User: The target is an AlpA family transcriptional regulator from Rhodobacterales.

Target sequence: MSQFTSSEIPEARGKNLMTVREVAGELNVGVSTIWRWAKNGDLPQPIKICGSTRWRRADIETLIAIAAA

Starting minibinder: SELLSEEAIMRMPSREVKRARRLLRAVRRGRVSVSEARREKRELIRAKRRLRRRVGSQPVEDAHISILIAALAYLLRQLRSVQ

The two are predicted to dock like this:
Amino acid sequence: MSQFTSSEIPEARGKNLMTVREVAGELNVGVSTIWRWAKNGDLPQPIKICGSTRWRRADIETLIAIAAA
Amino acid sequence: SELLSEEAIMRMPSREVKRARRLLRAVRRGRVSVSEARREKRELIRAKRRLRRRVGSQPVEDAHISILIAALAYLLRQLRSVQ
């Protein structure tokens, strides 16, 4: 079947966008902490998609790498 | 090298980016306390917001500063769990 249904979203890179729960798991903190950090400017700029908030996986991985360096 | 064009000056890393990088390095190396680093982080956030109101956002620079601030928040959280 055609692949045209996902041409506008780069799904081929796996899960490029993360939910708040996925970010909380990746950073090993509670979901409430993620929302507080987002409000306070302590997270990379999120993307709003159809009323949902998402974070780029690359940004989350980058902040972790910078902190661990 | 003596004179930079206006465009080159606007492309250079901002003072806030340089401050954030220095602070991250200092925290990683244990050269500043968690309390001092949190205060400096708050001041970085305020400075970023003040600049955005006055001159507008620079999308690439804003993203860069935000990732650095997020790395600081994450690192400081990890250090508090040890203390």
């Amino acid at each position: 079947m055609s692949q045209f249904t996902s041409s506008e979203i780069p799904e081929a890179r796996g899960k490029n966008l993360m939910t708040v729960r996925e970010v909380a798991g990746e950073l090993n903190v509670g979901v409430s902490t993620i929302w507080r950090w987002a409000k306070n400017g302590d997270l990379p700029q999120p993307i709003k998609i159809c009323g949902s908030t998402r974070w780029r996986r690359a940004d989350i991985e980058t902040l972790i790498a910078i902190a661990a360096a | 090298s003596e004179l930079l064009s206006e465009e080159a000056i606007m492309r250079m890393p901002s003072r806030e980016v340089k401050r954030a990088r220095r602070l991250l390095r200092a925290v990683r190396r244990g050269r500043v306390s968690v309390s001092e680093a949190r205060r400096e982080k708050r001041e970085l956030i305020r400075a970023k917001r003040r600049l955005r109101r006055r001159v507008g956002s620079q999308p690439v620079e804003d993203a860069h500063i935000s990732i650095l601030i997020a790395a600081l928040a994450y690192l400081l959280r990890q250090l508090r769990s040890v203390q």

Reply: The structures and binding effects discussed here, however plausible, are computed rather than measured.

User: In the binder, K41 in helix 3 forms a salt bridge with target D42, and S66 in helix 4 grazes target L43 and P44. Tell me whether the K41L+S66T design binds better or worse than the starting one.

Reply: Much worse, by prediction, with no reliable bound structure. Leucine cannot pair with aspartate's negative charge, which may explain it, but S66T could also contribute.

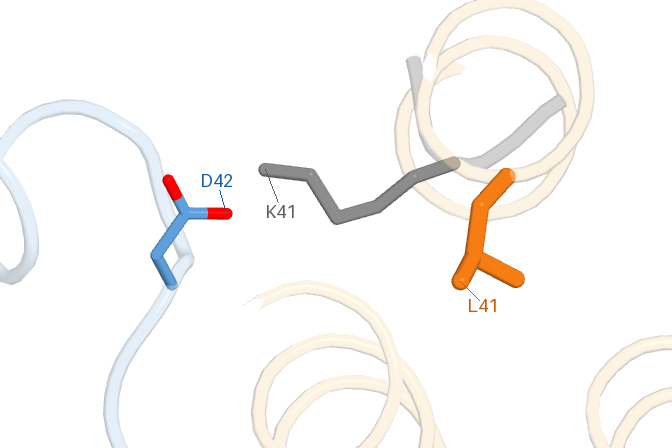
K41L overlaid on the starting pose near target D42, with the old side chain gray, the new one orange and target residues blue. Throughout, dashed lines are the polar contacts of just the one model drawn; the description keeps to bonds found in a majority of the models.

User: Binder A70, in helix 4, sits against target L43, P44 and L63. How does A70Y change affinity?

Reply: It is predicted to lower it sharply, and no convincing complex forms. Alanine's methyl group probably fills a tight hydrophobic space that has no room for an aromatic ring.

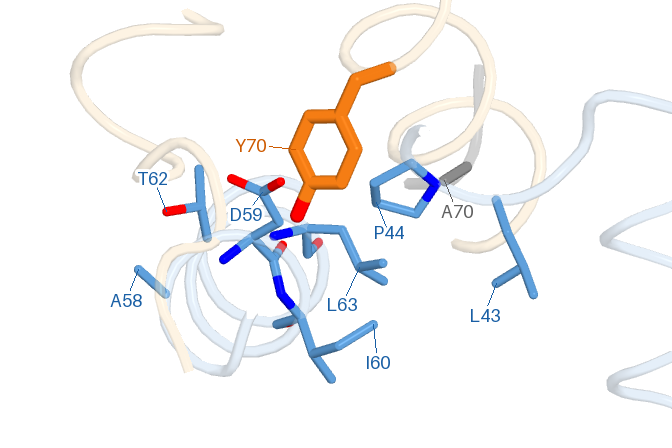
A70Y overlaid on the starting pose, with target L43, P44 and L63.

User: Thinking about S66M+R77M. Besides the light contacts of S66, binder R77 in helix 4 rests on target W37, near the like charge of target R36. Worth it?

Reply: Probably not; binding is predicted to fall steeply, leaving the pose uncertain. Methionine would remove the charge repulsion, but any benefit is hidden, and either substitution could cause the loss.

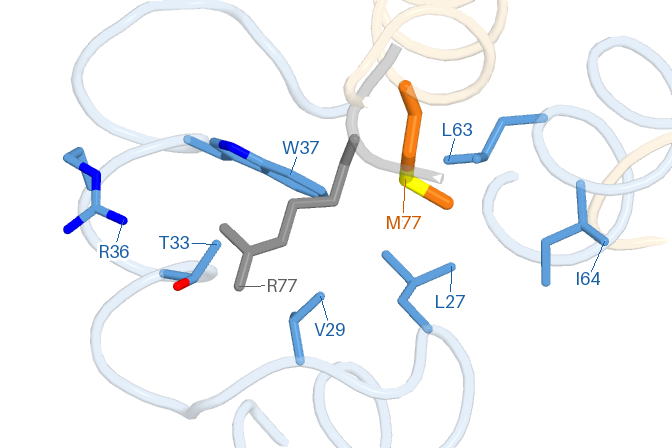
R77M overlaid on the starting pose, with target V29, R36 and W37.

User: Suppose someone swapped in K41S+L75F, replacing the partner of target D42 and a helix 4 leucine that brushes target A67. Would that be an upgrade?

Reply: No, a large predicted downgrade, without a dependable pose. Both designs lacking K41 fare badly, suggesting its salt bridge matters, though each carries a second substitution.

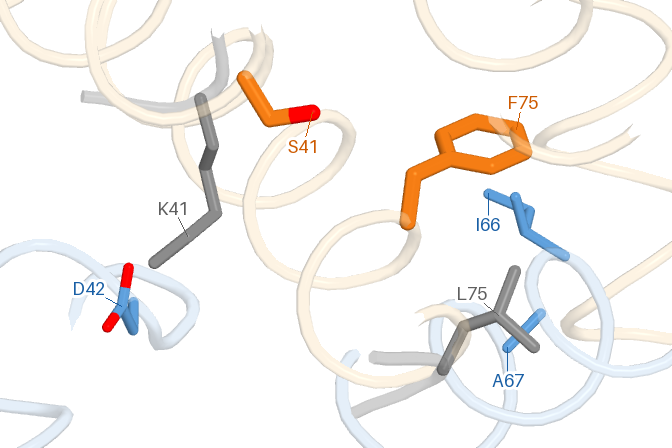
K41S+L75F overlaid on the starting pose, with target D42, I66 and A67.

User: Binder I67, in helix 4, nestles among target P44, D59, T62 and L63. Is I67V harmful or helpful to the complex?

Reply: Very harmful in the prediction, which no longer settles on a binding mode. Valine is only one carbon smaller, so this site seems to depend on isoleucine's exact fit.

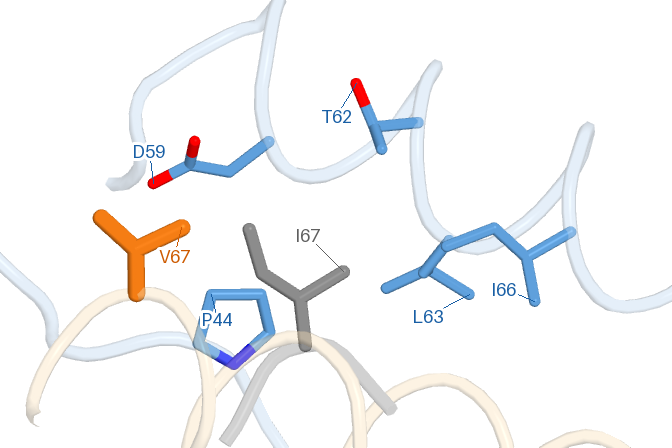
I67V overlaid on the starting pose, with target P44, D59, T62 and L63.

User: Binder R28, in helix 2, hydrogen bonds to the backbone of target I66 and A69 and leans on A69. Binder L68, in helix 4, touches target I66. With R28W+L68F, does the binder hold the target more tightly or less?

Reply: Far less tightly, as modelled, with no trustworthy pose. Tryptophan probably cannot reproduce arginine's hydrogen bonds, and phenylalanine may crowd target I66; their effects cannot be separated.

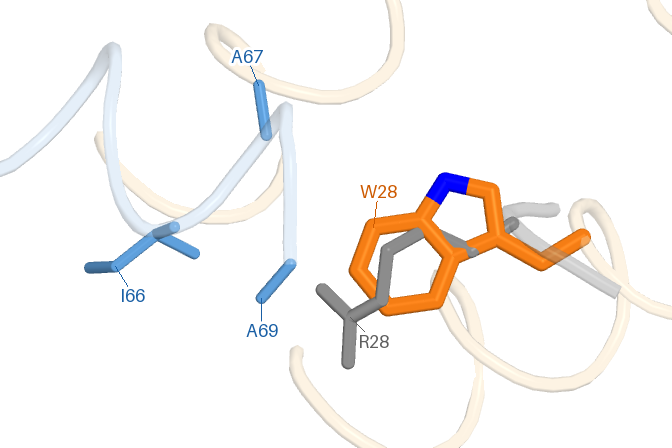
R28W overlaid on the starting pose, with target I66, A67 and A69.

User: Binder H64 is in helix 4 and has no consistent target contact. What does H64A do to affinity?

Reply: It raises predicted affinity greatly, and this design becomes the parent sequence. Alanine makes no stable contact either, and binder Y74 loses its contact with target I64, so the contacts don't explain the gain. Alanine favors helices and might steady the main binding helix.

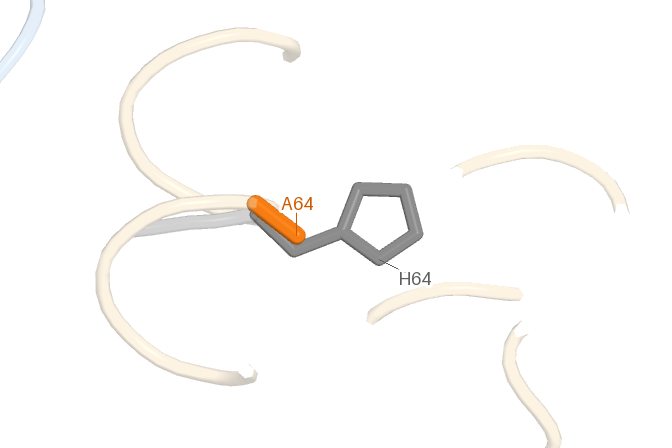
H64A, with no target residue near enough to draw.

User: Thinking about R49K+R77H. Binder R49, in helix 3, skims target N40, while R77 now lies against target V29 and W37, still near R36. Worth it?

Reply: Probably, yes. A gain in binding is predicted, and both substitutions join the parent sequence. K49 has no lasting target contact. H77 keeps the packing on V29 and W37 and, being mostly neutral, avoids repelling R36. That is a plausible reason, although R49K may share the credit.

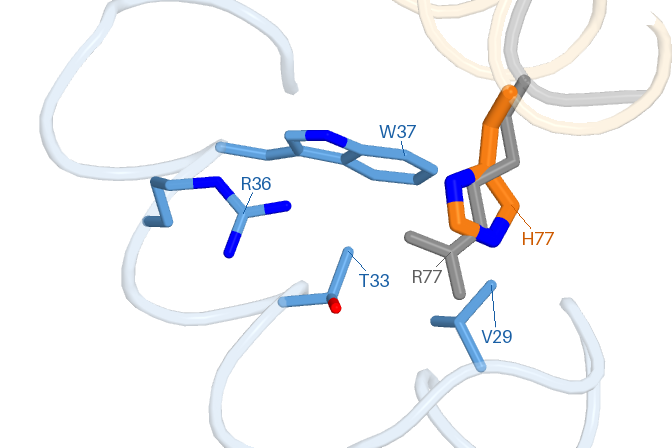
R77H with target V29, T33, R36 and W37.

User: Suppose someone tried S66R+I67L. Binder S66 only grazes target L43 and P44, while I67 meets target P44, D59, T62 and L63. An upgrade?

Reply: No, a predicted downgrade. R66 hydrogen bonds to target Q45 and the L43 backbone, and lies against P44 and Q45. But L67 retains only P44 and D59, binder A70 loses target P44, and binder I9 loses target I66. The new polar contacts may not repay the lost hydrophobic packing. That would fit the I67V result, though I67L is not isolated here.

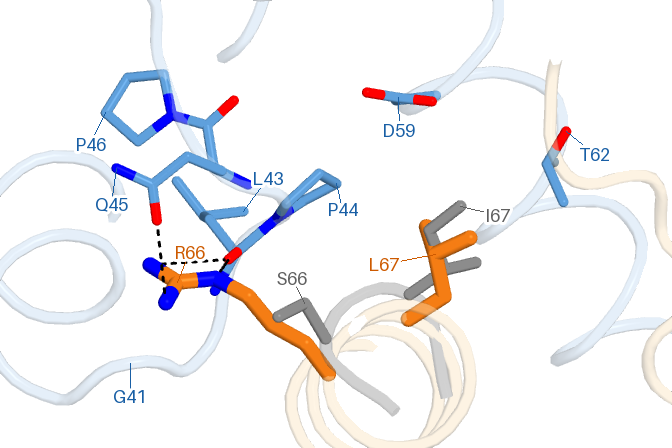
S66R+I67L with target L43, P44, Q45, D59 and T62.

User: Binder S14, in a loop, and V17, in helix 2, make no persistent target contacts. Is S14A+V17A harmful or helpful?

Reply: Helpful, according to the prediction, so both enter the parent sequence. Neither alanine engages the target. Binder Y74 regains target I64, while binder L24 loses target I66 and binder I67 loses target T62. These mixed shifts give no clear explanation.

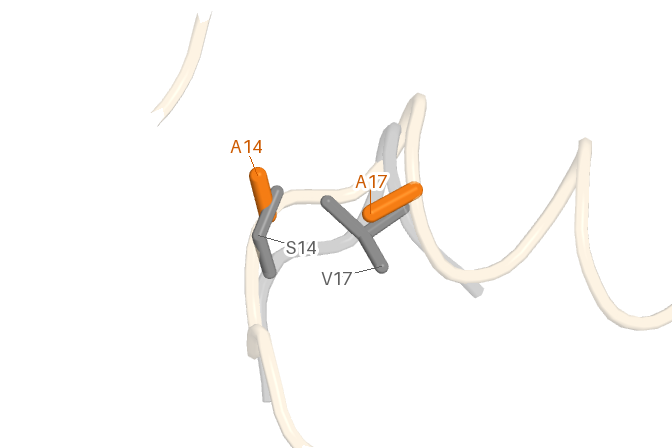
S14A+V17A, with no target residue near enough to draw.

User: Binder L4, in a loop, lightly touches target T62, and M10, in helix 1, now packs against target I66. Is binding better or worse with L4V+M10K?

Reply: Much worse, by prediction. Neither new residue holds a target contact, and binder E6 also loses target I66, although binder I67 recovers T62. A charged lysine probably covers that hydrophobic isoleucine poorly, but L4V may contribute too.

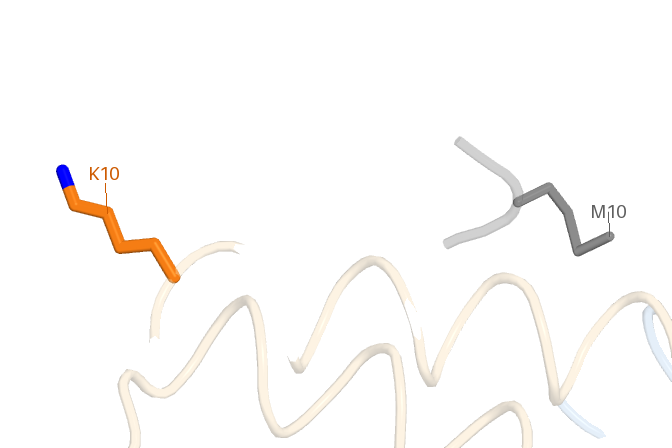
M10K, with the parent binder overlaid on the new pose and no target residue near enough to draw.

User: In the parent sequence, R28 hydrogen bonds to the backbone of target I66 and rests on target A69. How does R28Y change affinity?

Reply: Predicted affinity drops steeply, and the pose becomes unreliable. This substitution stands alone, so position 28 itself matters. Arginine's flexible reach and hydrogen-bond donors probably suit the exposed backbone at the end of the target's helix better than a rigid ring does.

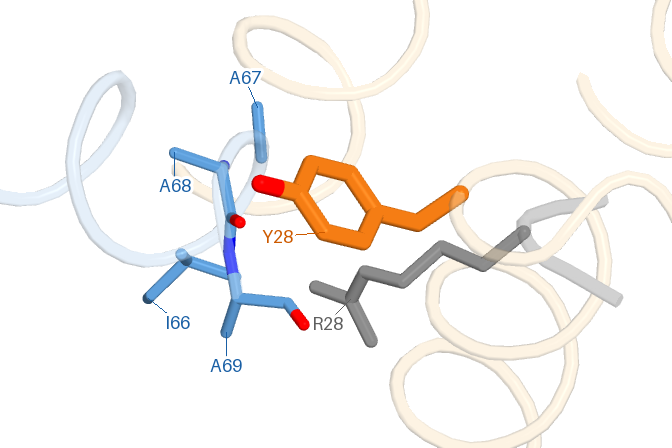
R28Y overlaid on the parent's pose, with target I66, A67, A68 and A69.

User: Thinking about V27A+A63K. Binder V27, in helix 2, has no regular target contact, and binder A63, in helix 4, just reaches target Q45. Worth it?

Reply: Probably not; a large loss of binding is predicted, with no credible pose. Shrinking V27 could loosen the binder's fold, or lysine could fit poorly at the interface. This pair cannot tell those apart.

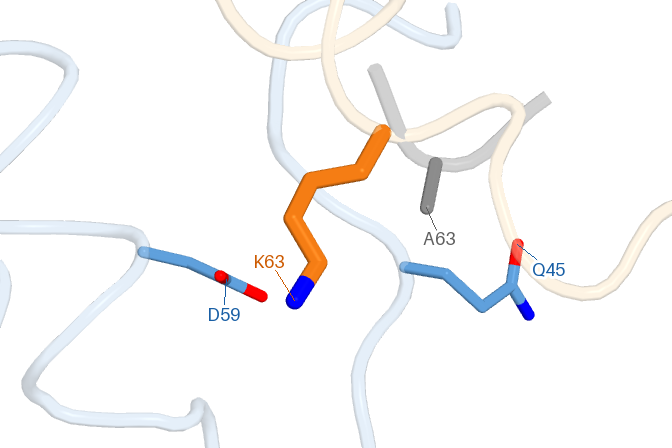
A63K with target Q45 and D59.

User: Suppose the pair were A63K+L68V, changing the alanine beside target Q45 and the leucine against target I66. Would that be an upgrade?

Reply: No, a major downgrade in predicted binding. K63 forms a salt bridge with target D59 but sits near the positive target R56. V68 only brushes target I66, and binder E6 and M10 lose it, although binder L24 regains it and binder I67 regains T62. Repulsion and thinner packing could both be involved.

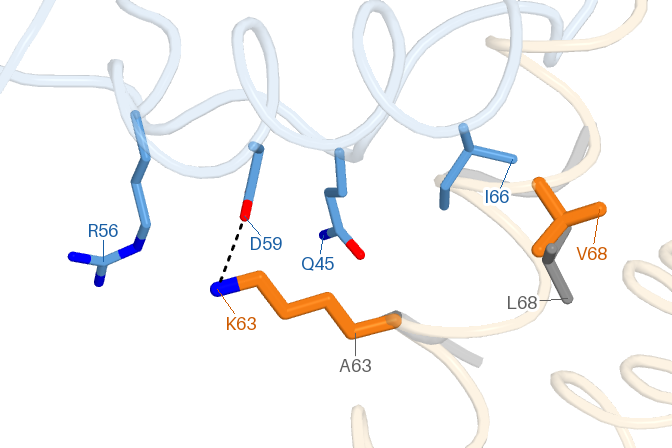
A63K+L68V with target Q45, R56, D59 and I66.

User: Binder A8, in helix 1, has no steady target contact, while Y74, in helix 4, lies across target L27, L63, I64 and A67. Is A8E+Y74L harmful or helpful?

Reply: Neither; it is predicted to be roughly neutral, and the parent sequence stays as it is. E8 remains out of contact, and L74 keeps all four partners. Binder I67 picks up target T62, and binder A73 picks up target W37. This patch seems to need hydrophobic bulk more than a ring or hydroxyl.

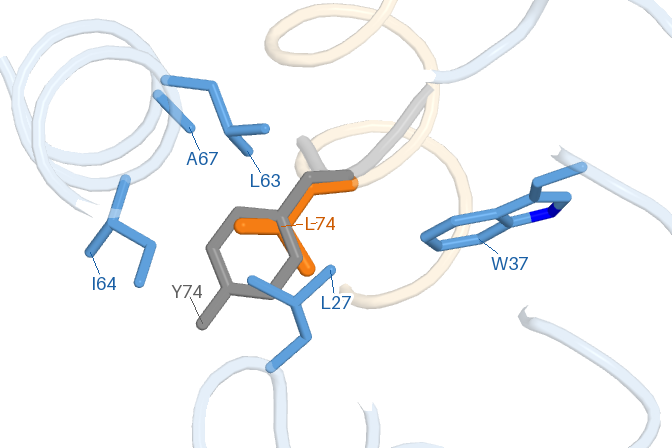
Y74L with target L27, W37, L63, I64 and A67.

User: Binder V60, in helix 4, holds no target contact, and A63 has only its light touch on target Q45. Tell me whether V60K+A63K binds better or worse than the parent sequence.

Reply: Far worse, as computed. K60 finds no target partner, and K63 again pairs with target D59 close to R56. Binder I67 gains target T62, but binder E6 and M10 lose target I66. The recurring pattern casts suspicion on A63K.

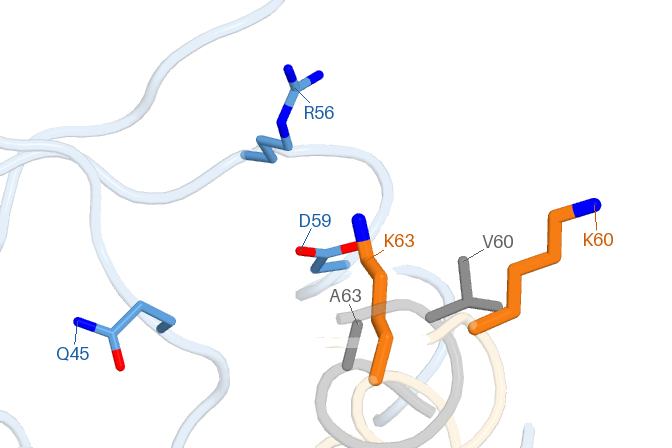
V60K+A63K with target Q45, R56 and D59.

User: How does A63K alone, replacing that alanine beside target Q45, change affinity?

Reply: It lowers predicted affinity sharply. The same contacts recur: K63 bridges to target D59 near R56, binder I67 gains T62, and binder E6 and M10 lose target I66. A63K is thus enough for a large loss, so its earlier companions cannot be judged. Repulsion from R56 and the lost helix 1 packing probably outweigh the salt bridge.

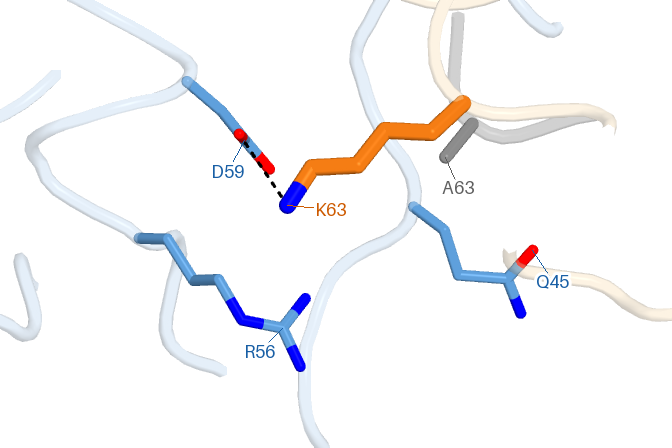
A63K with target Q45, R56 and D59.

User: Which design is best overall, and what does this target want from a binder?

Reply: The best carries S14A+V17A+R49K+H64A+R77H. It is predicted to bind far better than the starting design, with a confidently modelled interface.

Final sequence: SELLSEEAIMRMPAREAKRARRLLRAVRRGRVSVSEARREKRELIRAKKRLRRRVGSQPVEDAAISILIAALAYLLHQLRSVQ

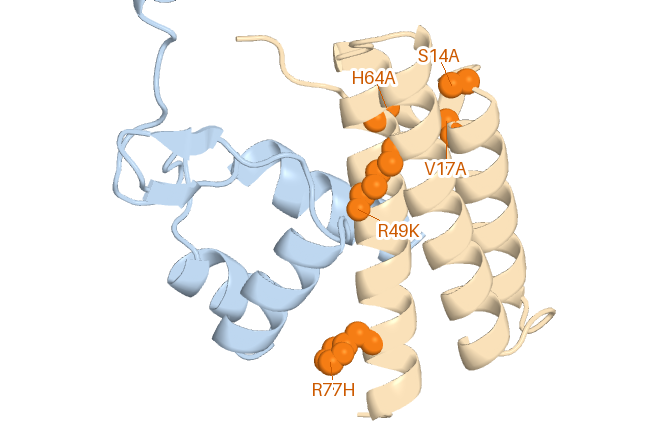
The whole final complex, with the target pale blue, the binder pale orange and side chains that differ from the start as orange spheres.

The predictions favor a closely fitted hydrophobic face on binder helix 4: isoleucine at 67 against target P44, D59 and L63, small alanines at 70 and 71 around target L63, and tyrosine or apparently leucine at 74 over target L27, L63, I64 and A67. Target I66 is best kept covered, here by binder E6, I9, M10, L68 and A71.

Around that core, they favor binder R28 for its backbone hydrogen bond and, less certainly, K41 opposite target D42 and histidine at 77 against target V29 and W37. Alanine is favored at binder position 64, and at 14 and 17 as a pair, despite making no steady target contact.

They argue against aromatic rings at binder positions 28 and 70, reshaping binder I67, and lysine at binder position 63, where a salt bridge to target D59 also brings a positive charge close to target R56.